Client: This site mixes acidic, basic and greasy side chains with exposed backbone, across strands and loops. How does a helical minibinder satisfy the polar groups while covering the nonpolar ones? The target is a DUF4189 domain-containing protein from Prochlorococcus.

Target sequence: MAPQRLLYRLVALDGTPHPVLDAPYESEEAALAAAKNWCDGQGLKCSISQRAIGVEVMTRSGSWRTVGYPRN

Starting binder: NNSARSRRRTLRPTRMHIRILERIKRRIRRRLRRLRAAGESNSPEGRRLQRNLMRVDSFLMPLDRMEDALLAQQ

The two are predicted to dock like this:
Amino acid sequence: MAPQRLLYRLVALDGTPHPVLDAPYESEEAALAAAKNWCDGQGLKCSISQRAIGVEVMTRSGSWRTVGYPRN
Amino acid sequence: NNSARSRRRTLRPTRMHIRILERIKRRIRRRLRRLRAAGESNSPEGRRLQRNLMRVDSFLMPLDRMEDALLAQQ
Repeated sequence: MAPQRLLYRLVALDGTPHPVLDAPYESEEAALAAAKNWCDGQGLKCSISQRAIGVEVMTRSGSWRTVGYPRN
Repeated sequence: NNSARSRRRTLRPTRMHIRILERIKRRIRRRLRRLRAAGESNSPEGRRLQRNLMRVDSFLMPLDRMEDALLAQQ
């Protein structure tokens, strides 16, 4: 059986879409990597104490849950 | 039948718990939006609220899984 694909997104922790990284991602790892690469390119730390970016996964009911914070 | 009745008895409390936590989450996000507008997302209050948001979602994730499992028993 093929693995079920989950939808991930990147947000500011207040729940607003990230202004650059607002795109669907196929895995948590892909979302984390995209955020890390963007932060590195900007010369920024992705840590929870700076530029708070959250990785969210969509539940079956369409709700979003935070599952990670990118780090670089 | 017993299976359907058991599911309803478990599903309603689960959904009610989710609703309560979602309300708490909305309050945290409202405060984070105010801090972001003020340029204070990286303040001690902002960091505390970010930790609280992830903690609330950590409680929601098992409830989401329980809800999914109960609905899949149809």

Consultant: That is a matter of matching each side chain to its surroundings. Every structure and binding outcome here is a prediction from a modelled interface, not a measurement. Each candidate is built on the running best and compared with it. Changes are always in the binder, and the residues they touch are the target's.

Client: Take M61I with D68S, in the second helix. M61 rests against target R65 and V67, while D68 grazes R60.

Consultant: Predicted affinity is lower, and the starting design remains the running best. The candidate has no reliable pose. Branched isoleucine may fit less well than flexible methionine, but the two changes cannot be separated.

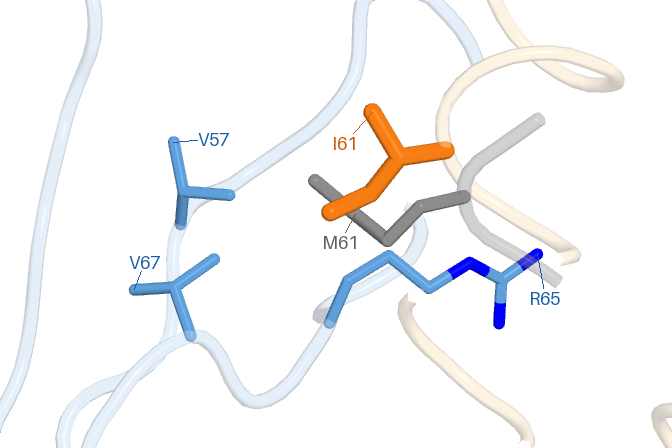
M61I near target R65 and V67, with the old side chain gray, the new one orange and target residues blue, as in all close-ups. Only one of the repeated predictions is pictured each time, with dashes for its possible hydrogen bonds; a bond that most other predictions lack is treated as absent in the text.

Client: What about L32Y and L60Y? L32, in the first helix, lies against target L13 and D14, and L60 against R65.

Consultant: The modelled interaction gets weaker. No dependable placement emerges, so it is only a guess that one or both rings are too bulky.

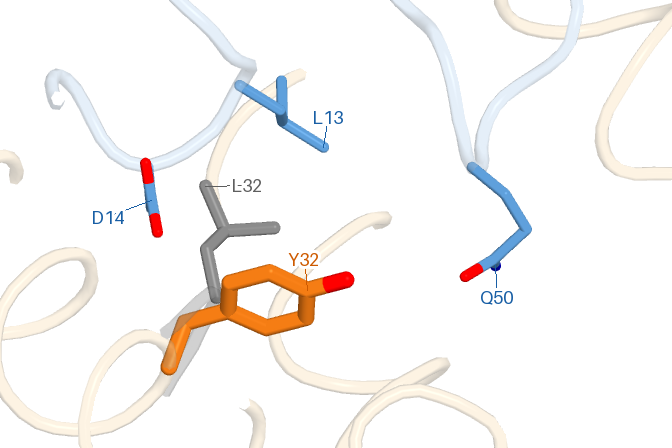
L32Y beside target L13 and D14.

Client: And R29Y with D57N? R29 covers target D14 and G15 and forms a salt bridge with E56, though it sits near positive R9. D57 lies along R65 and T66, hydrogen bonding to T66's side chain and backbone.

Consultant: This pair lowers predicted affinity. The binding geometry is uncertain, and since each change removes a charged group with a polar partner, either could be responsible.

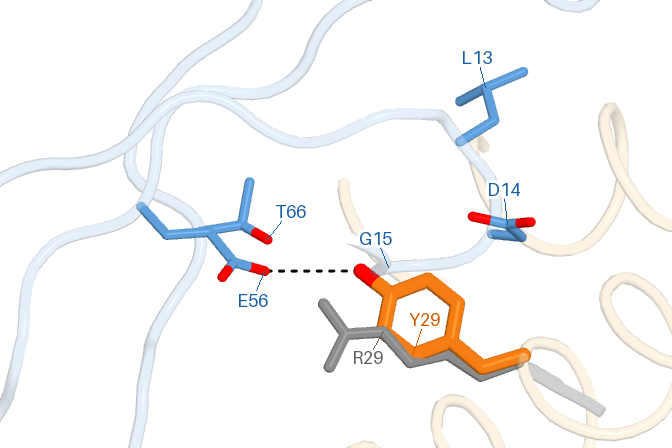
R29Y with target D14, G15 and E56.

Client: Consider K25I. The lysine, in the first helix, hydrogen bonds to the backbone of target W64 but is close to the like charge of R65.

Consultant: Modelled binding weakens, with no trustworthy pose. Isoleucine's side chain cannot donate a hydrogen bond, which may cost more than relieving the repulsion gains.

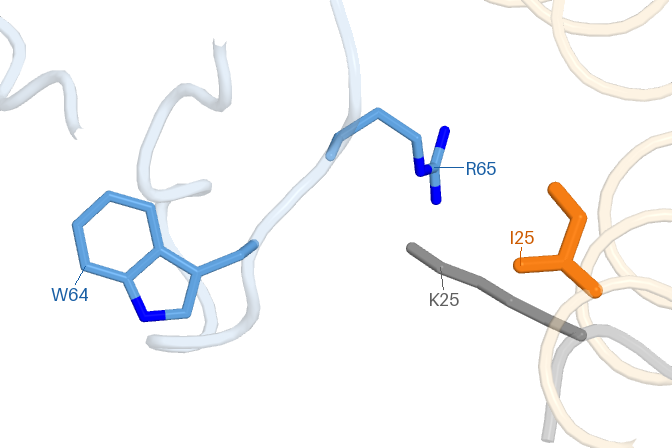
K25I next to target W64 and R65.

Client: How does R29M fare, replacing the arginine that meets target D14, G15 and E56?

Consultant: Predicted affinity is essentially unchanged, and the start stays the running best. Methionine only brushes L13, D14 and G15. Binder M54 picks up V67, while L32 loses D14. Giving up the attraction to E56 may be offset by escaping the repulsion from R9.

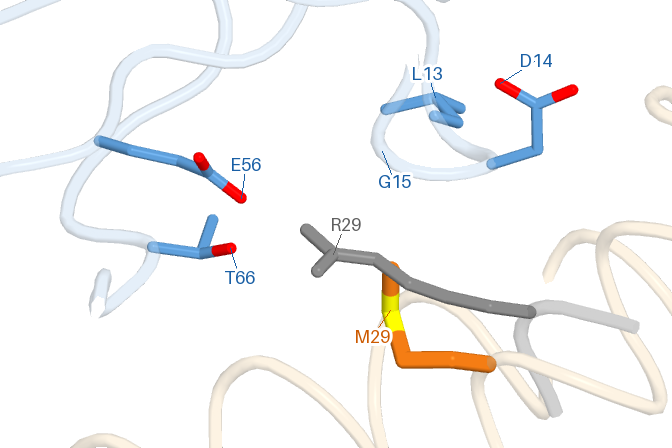
R29M near target L13, D14, G15 and E56.

Client: Suppose D57Y replaces the aspartate that hydrogen bonds to target T66.

Consultant: The modelled interaction gets weaker, and the binder's position is unresolved. A compact carboxylate can accept hydrogen bonds close to a strand, an arrangement a large ring probably cannot reproduce.

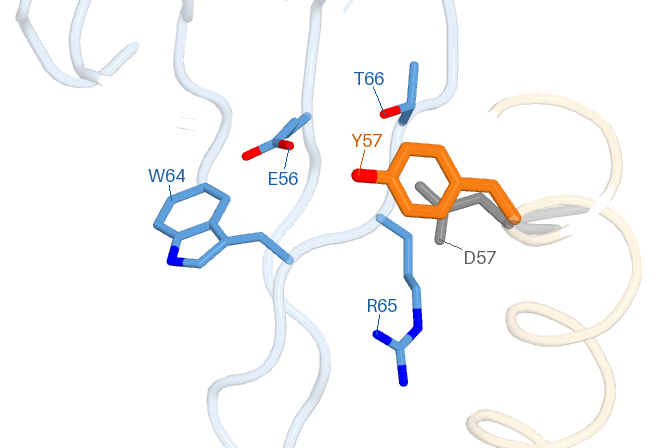
D57Y by target R65 and T66, with the variant laid onto the earlier design's pose.

Client: What of R29K with M61R? R29 pairs with target E56, and M61 contacts R65 and V67.

Consultant: Predicted affinity falls, again without a credible pose. Lysine preserves the charge at 29, but arginine at 61 could bring a positive charge against R65. That explanation is plausible, though not isolated.

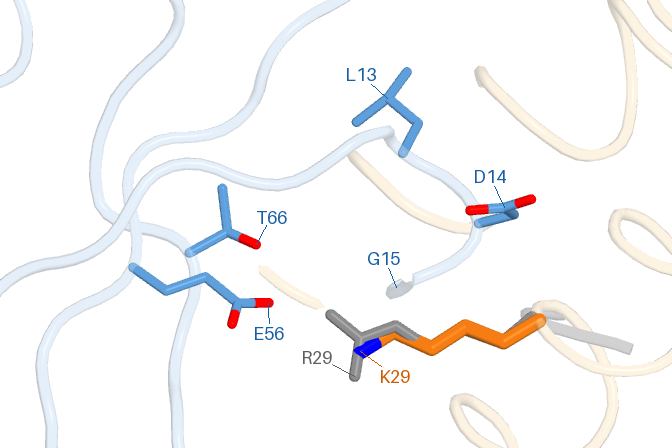
R29K with target D14, G15 and E56.

Client: Now L32Q, at the leucine touching target L13 and D14.

Consultant: The modelled interaction gets much stronger, making this the running best. Glutamine keeps the contact with D14 and hydrogen bonds to L13's backbone. On the other helix, binder Q50 gains Y69, and M54 gains T66 and V67. The amide probably satisfies exposed loop backbone that leucine could only cover.

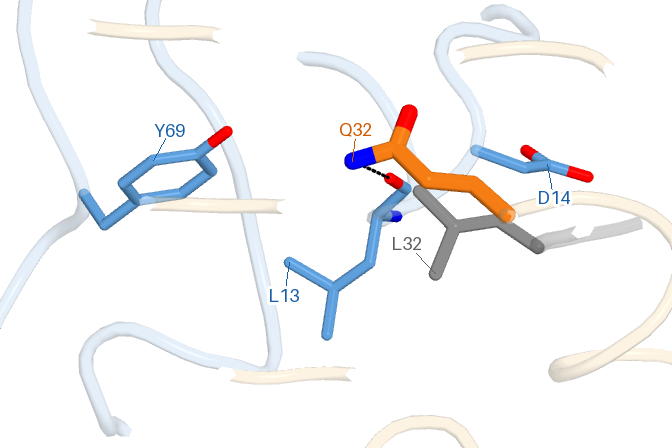
L32Q beside target L13 and D14.

Client: With Q32 in place, what does R29H do? The arginine still lies over target D14 and G15 and pairs with E56.

Consultant: Predicted affinity is far lower. Histidine makes no lasting contact, binder R33 loses D14, and M54 loses V67 and G68. A short, stiff ring may be unable to reach the loop as arginine, and marginally methionine, can.

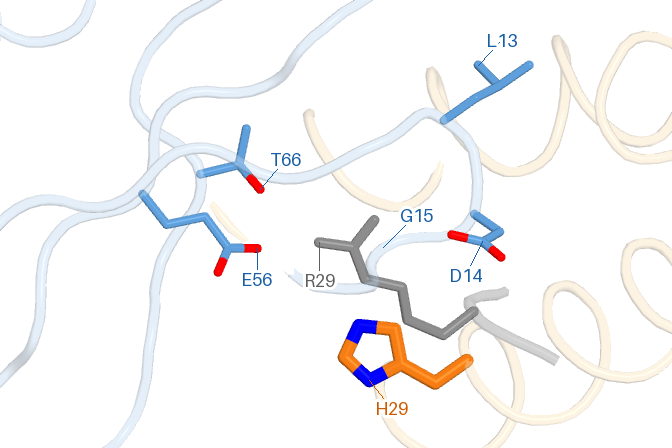
R29H near target D14, G15 and E56.

Client: How about E22W? That glutamate, in the first helix, forms a salt bridge with target R65.

Consultant: There is a large drop in predicted affinity. Tryptophan settles against W64, but the pose shifts. Binder K25 trades W64's backbone for T66, and Q32 loses its hydrogen bond to L13. The salt bridge seems to help hold the helix in register, and new contacts elsewhere do not compensate.

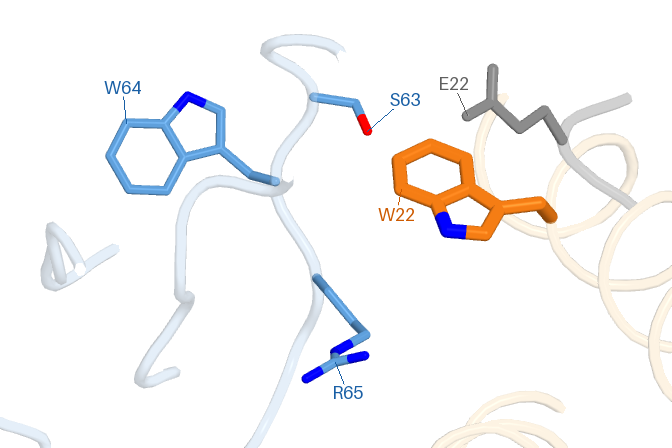
E22W with target S63, W64 and R65.

Client: And E22H, at that same partner of target R65?

Consultant: The modelled interaction gets weaker, though less sharply. Histidine hardly reaches R65, the pose shifts, and binder K25 and Q32 lose the same backbone bonds. Two different rings causing similar rearrangements point to the missing negative charge.

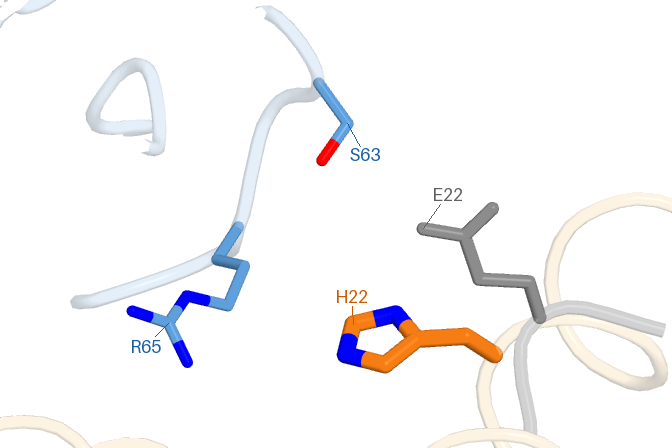
E22H near target S63 and R65.

Client: Take Q50I with L71Y, both in the second helix. Binder Q50 touches target Y69, while L71 has no persistent contact.

Consultant: Predicted affinity is higher, and both changes enter the running best. I50 nestles against L13 as well as Y69, although binder M54 loses T66, V67 and G68. Y71 makes no stable contact. A nonpolar side chain between leucine and tyrosine is the likelier explanation, but the pair leaves that unproven.

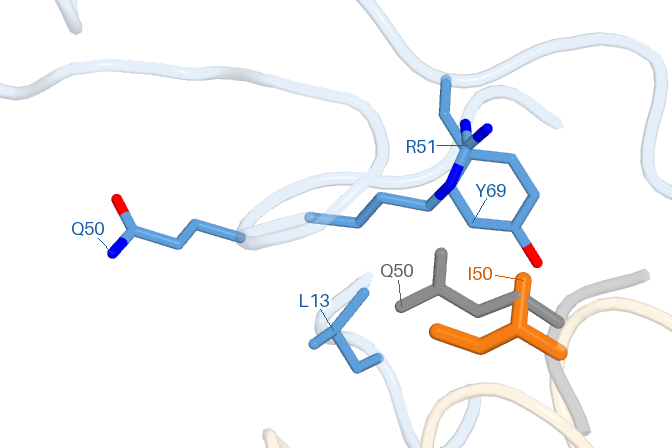
Q50I with target L13 and Y69.

Client: What about Q32F and R47Y? Q32 bonds to the backbone of target L13 and touches D14, while R47 skims S49.

Consultant: Modelled binding becomes far weaker, with no convincing pose. Phenylalanine cannot supply glutamine's hydrogen bond, a likely cost, though R47Y may contribute too.

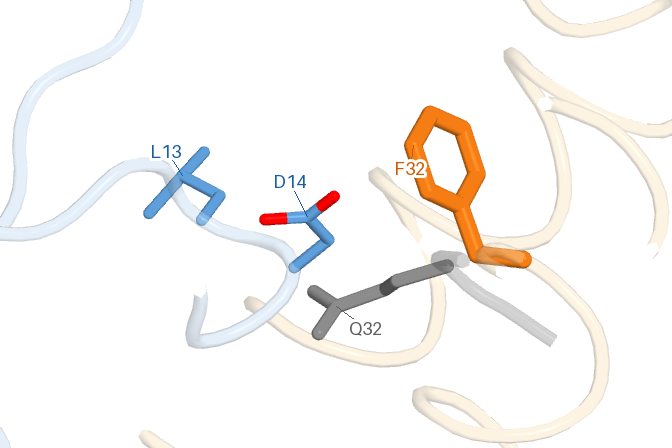
Q32F beside target L13 and D14.

Client: Consider R29F with L53P. R29 now bonds to target L13's backbone as well as meeting D14, G15 and E56. L53 lightly touches T66 and Y69.

Consultant: Predicted affinity drops steeply. F29 still covers D14 and G15 but makes none of arginine's polar links, and P53 has no steady partner. Binder Q32 loses its bond to L13, R36 its bond to T16, and I50 its contact with Y69. Proline may also distort the second helix, so the ring cannot be blamed alone.

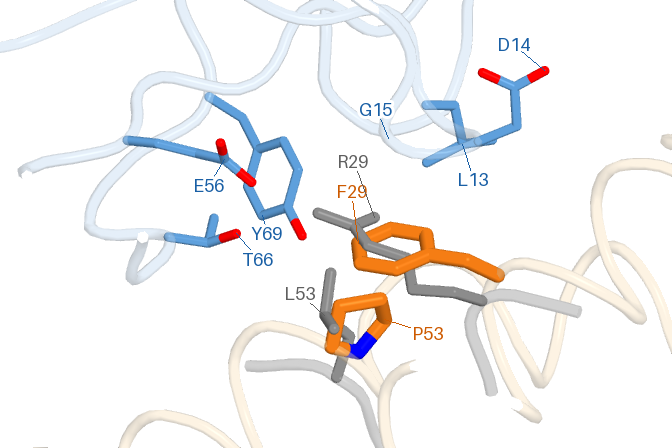
R29F and L53P with target L13, D14, G15, E56, T66 and Y69.

Client: And E22P with D64N? Both acids form salt bridges with target R65, and D64 also touches T59.

Consultant: The modelled interaction gets weaker. P22 has no consistent contact, while N64 lies against R65 and bonds to T66's backbone. The pose shifts, and binder K25 and Q32 lose their bonds to W64 and L13. This echoes the other changes at 22, suggesting that R65 needs its acidic partner, though D64N's share is unknown.

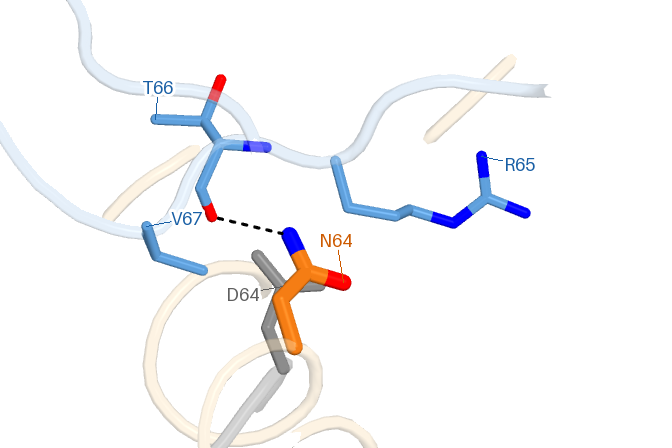
D64N by target R65, T66 and V67, with the old binder laid onto the new pose.

Client: What happens with R36K and D64E? R36 forms a salt bridge with target D14 and a hydrogen bond with T16. D64 meets T59 and R65.

Consultant: Predicted affinity is much lower, and no pose can be trusted. Both charges survive, so geometry may matter: lysine lacks arginine's broad array of donors, and glutamate is longer than aspartate. Which counts more is unresolved.

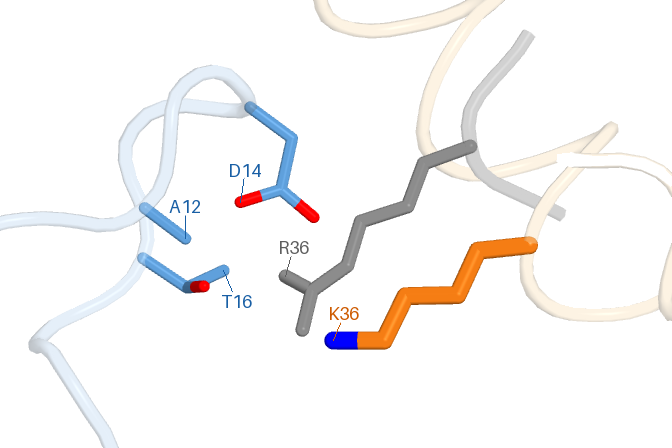
R36K near target A12, D14 and T16.

Client: How about P13I with M54F? P13, in the first helix, has no steady target contact, and M54 rests on Y69.

Consultant: The modelled interaction gets stronger, and the running best takes both changes. F54 spreads across T66, V67 and Y69, plausibly covering that surface better than methionine. I13 has no lasting contact, but removing proline could steady its helix, so neither change gets sole credit.

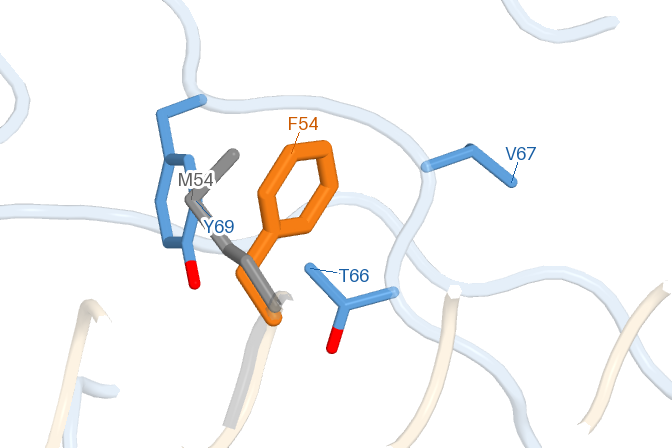
M54F with target T66, V67 and Y69.

Client: Which design comes out best overall?

Consultant: The one carrying P13I, L32Q, Q50I, M54F and L71Y. Its predicted affinity is far higher than the start's, and its interface is modelled with confidence.

Final binder: NNSARSRRRTLRITRMHIRILERIKRRIRRRQRRLRAAGESNSPEGRRLIRNLFRVDSFLMPLDRMEDALYAQQ

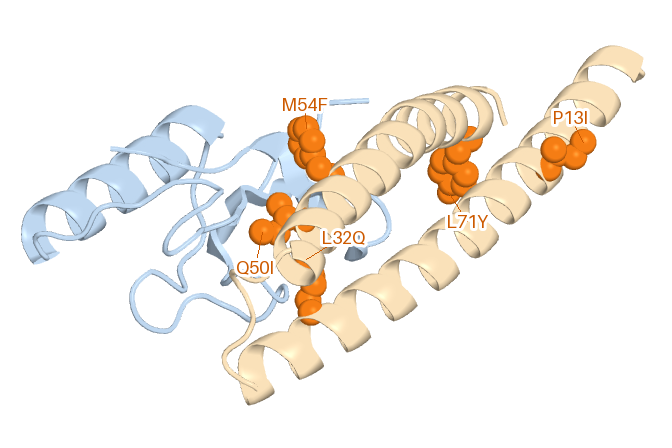
The whole final complex, with the target pale blue, the binder pale orange and side chains that differ from the start as orange spheres.

Client: So what does this target want from a binder?

Consultant: Along the target loop from L13 to T16, the predictions favor long polar side chains. The clearest case is binder Q32, bonding to L13's backbone. R36 pairs with D14 and bonds to T16, and R29 reaches both the loop and E56, although methionine is tolerated there in the starting design.

Around target R65 and T66, they favor acids at binder positions 22, 57 and 64, with the evidence least direct for 64. K25 supplies a donor to W64's backbone, and L60 and M61 lie along R65. Over target L13, V67 and Y69, they favor nonpolar I50 and aromatic F54, each introduced alongside another change.

They disfavor rings at 22, 29 and 57, isoleucine at 25 and, less certainly, rings at 32, proline at 53 and a positive charge at 61. Even changes that preserve charge can lower predicted affinity, so reach and hydrogen-bond geometry deserve as much attention as charge.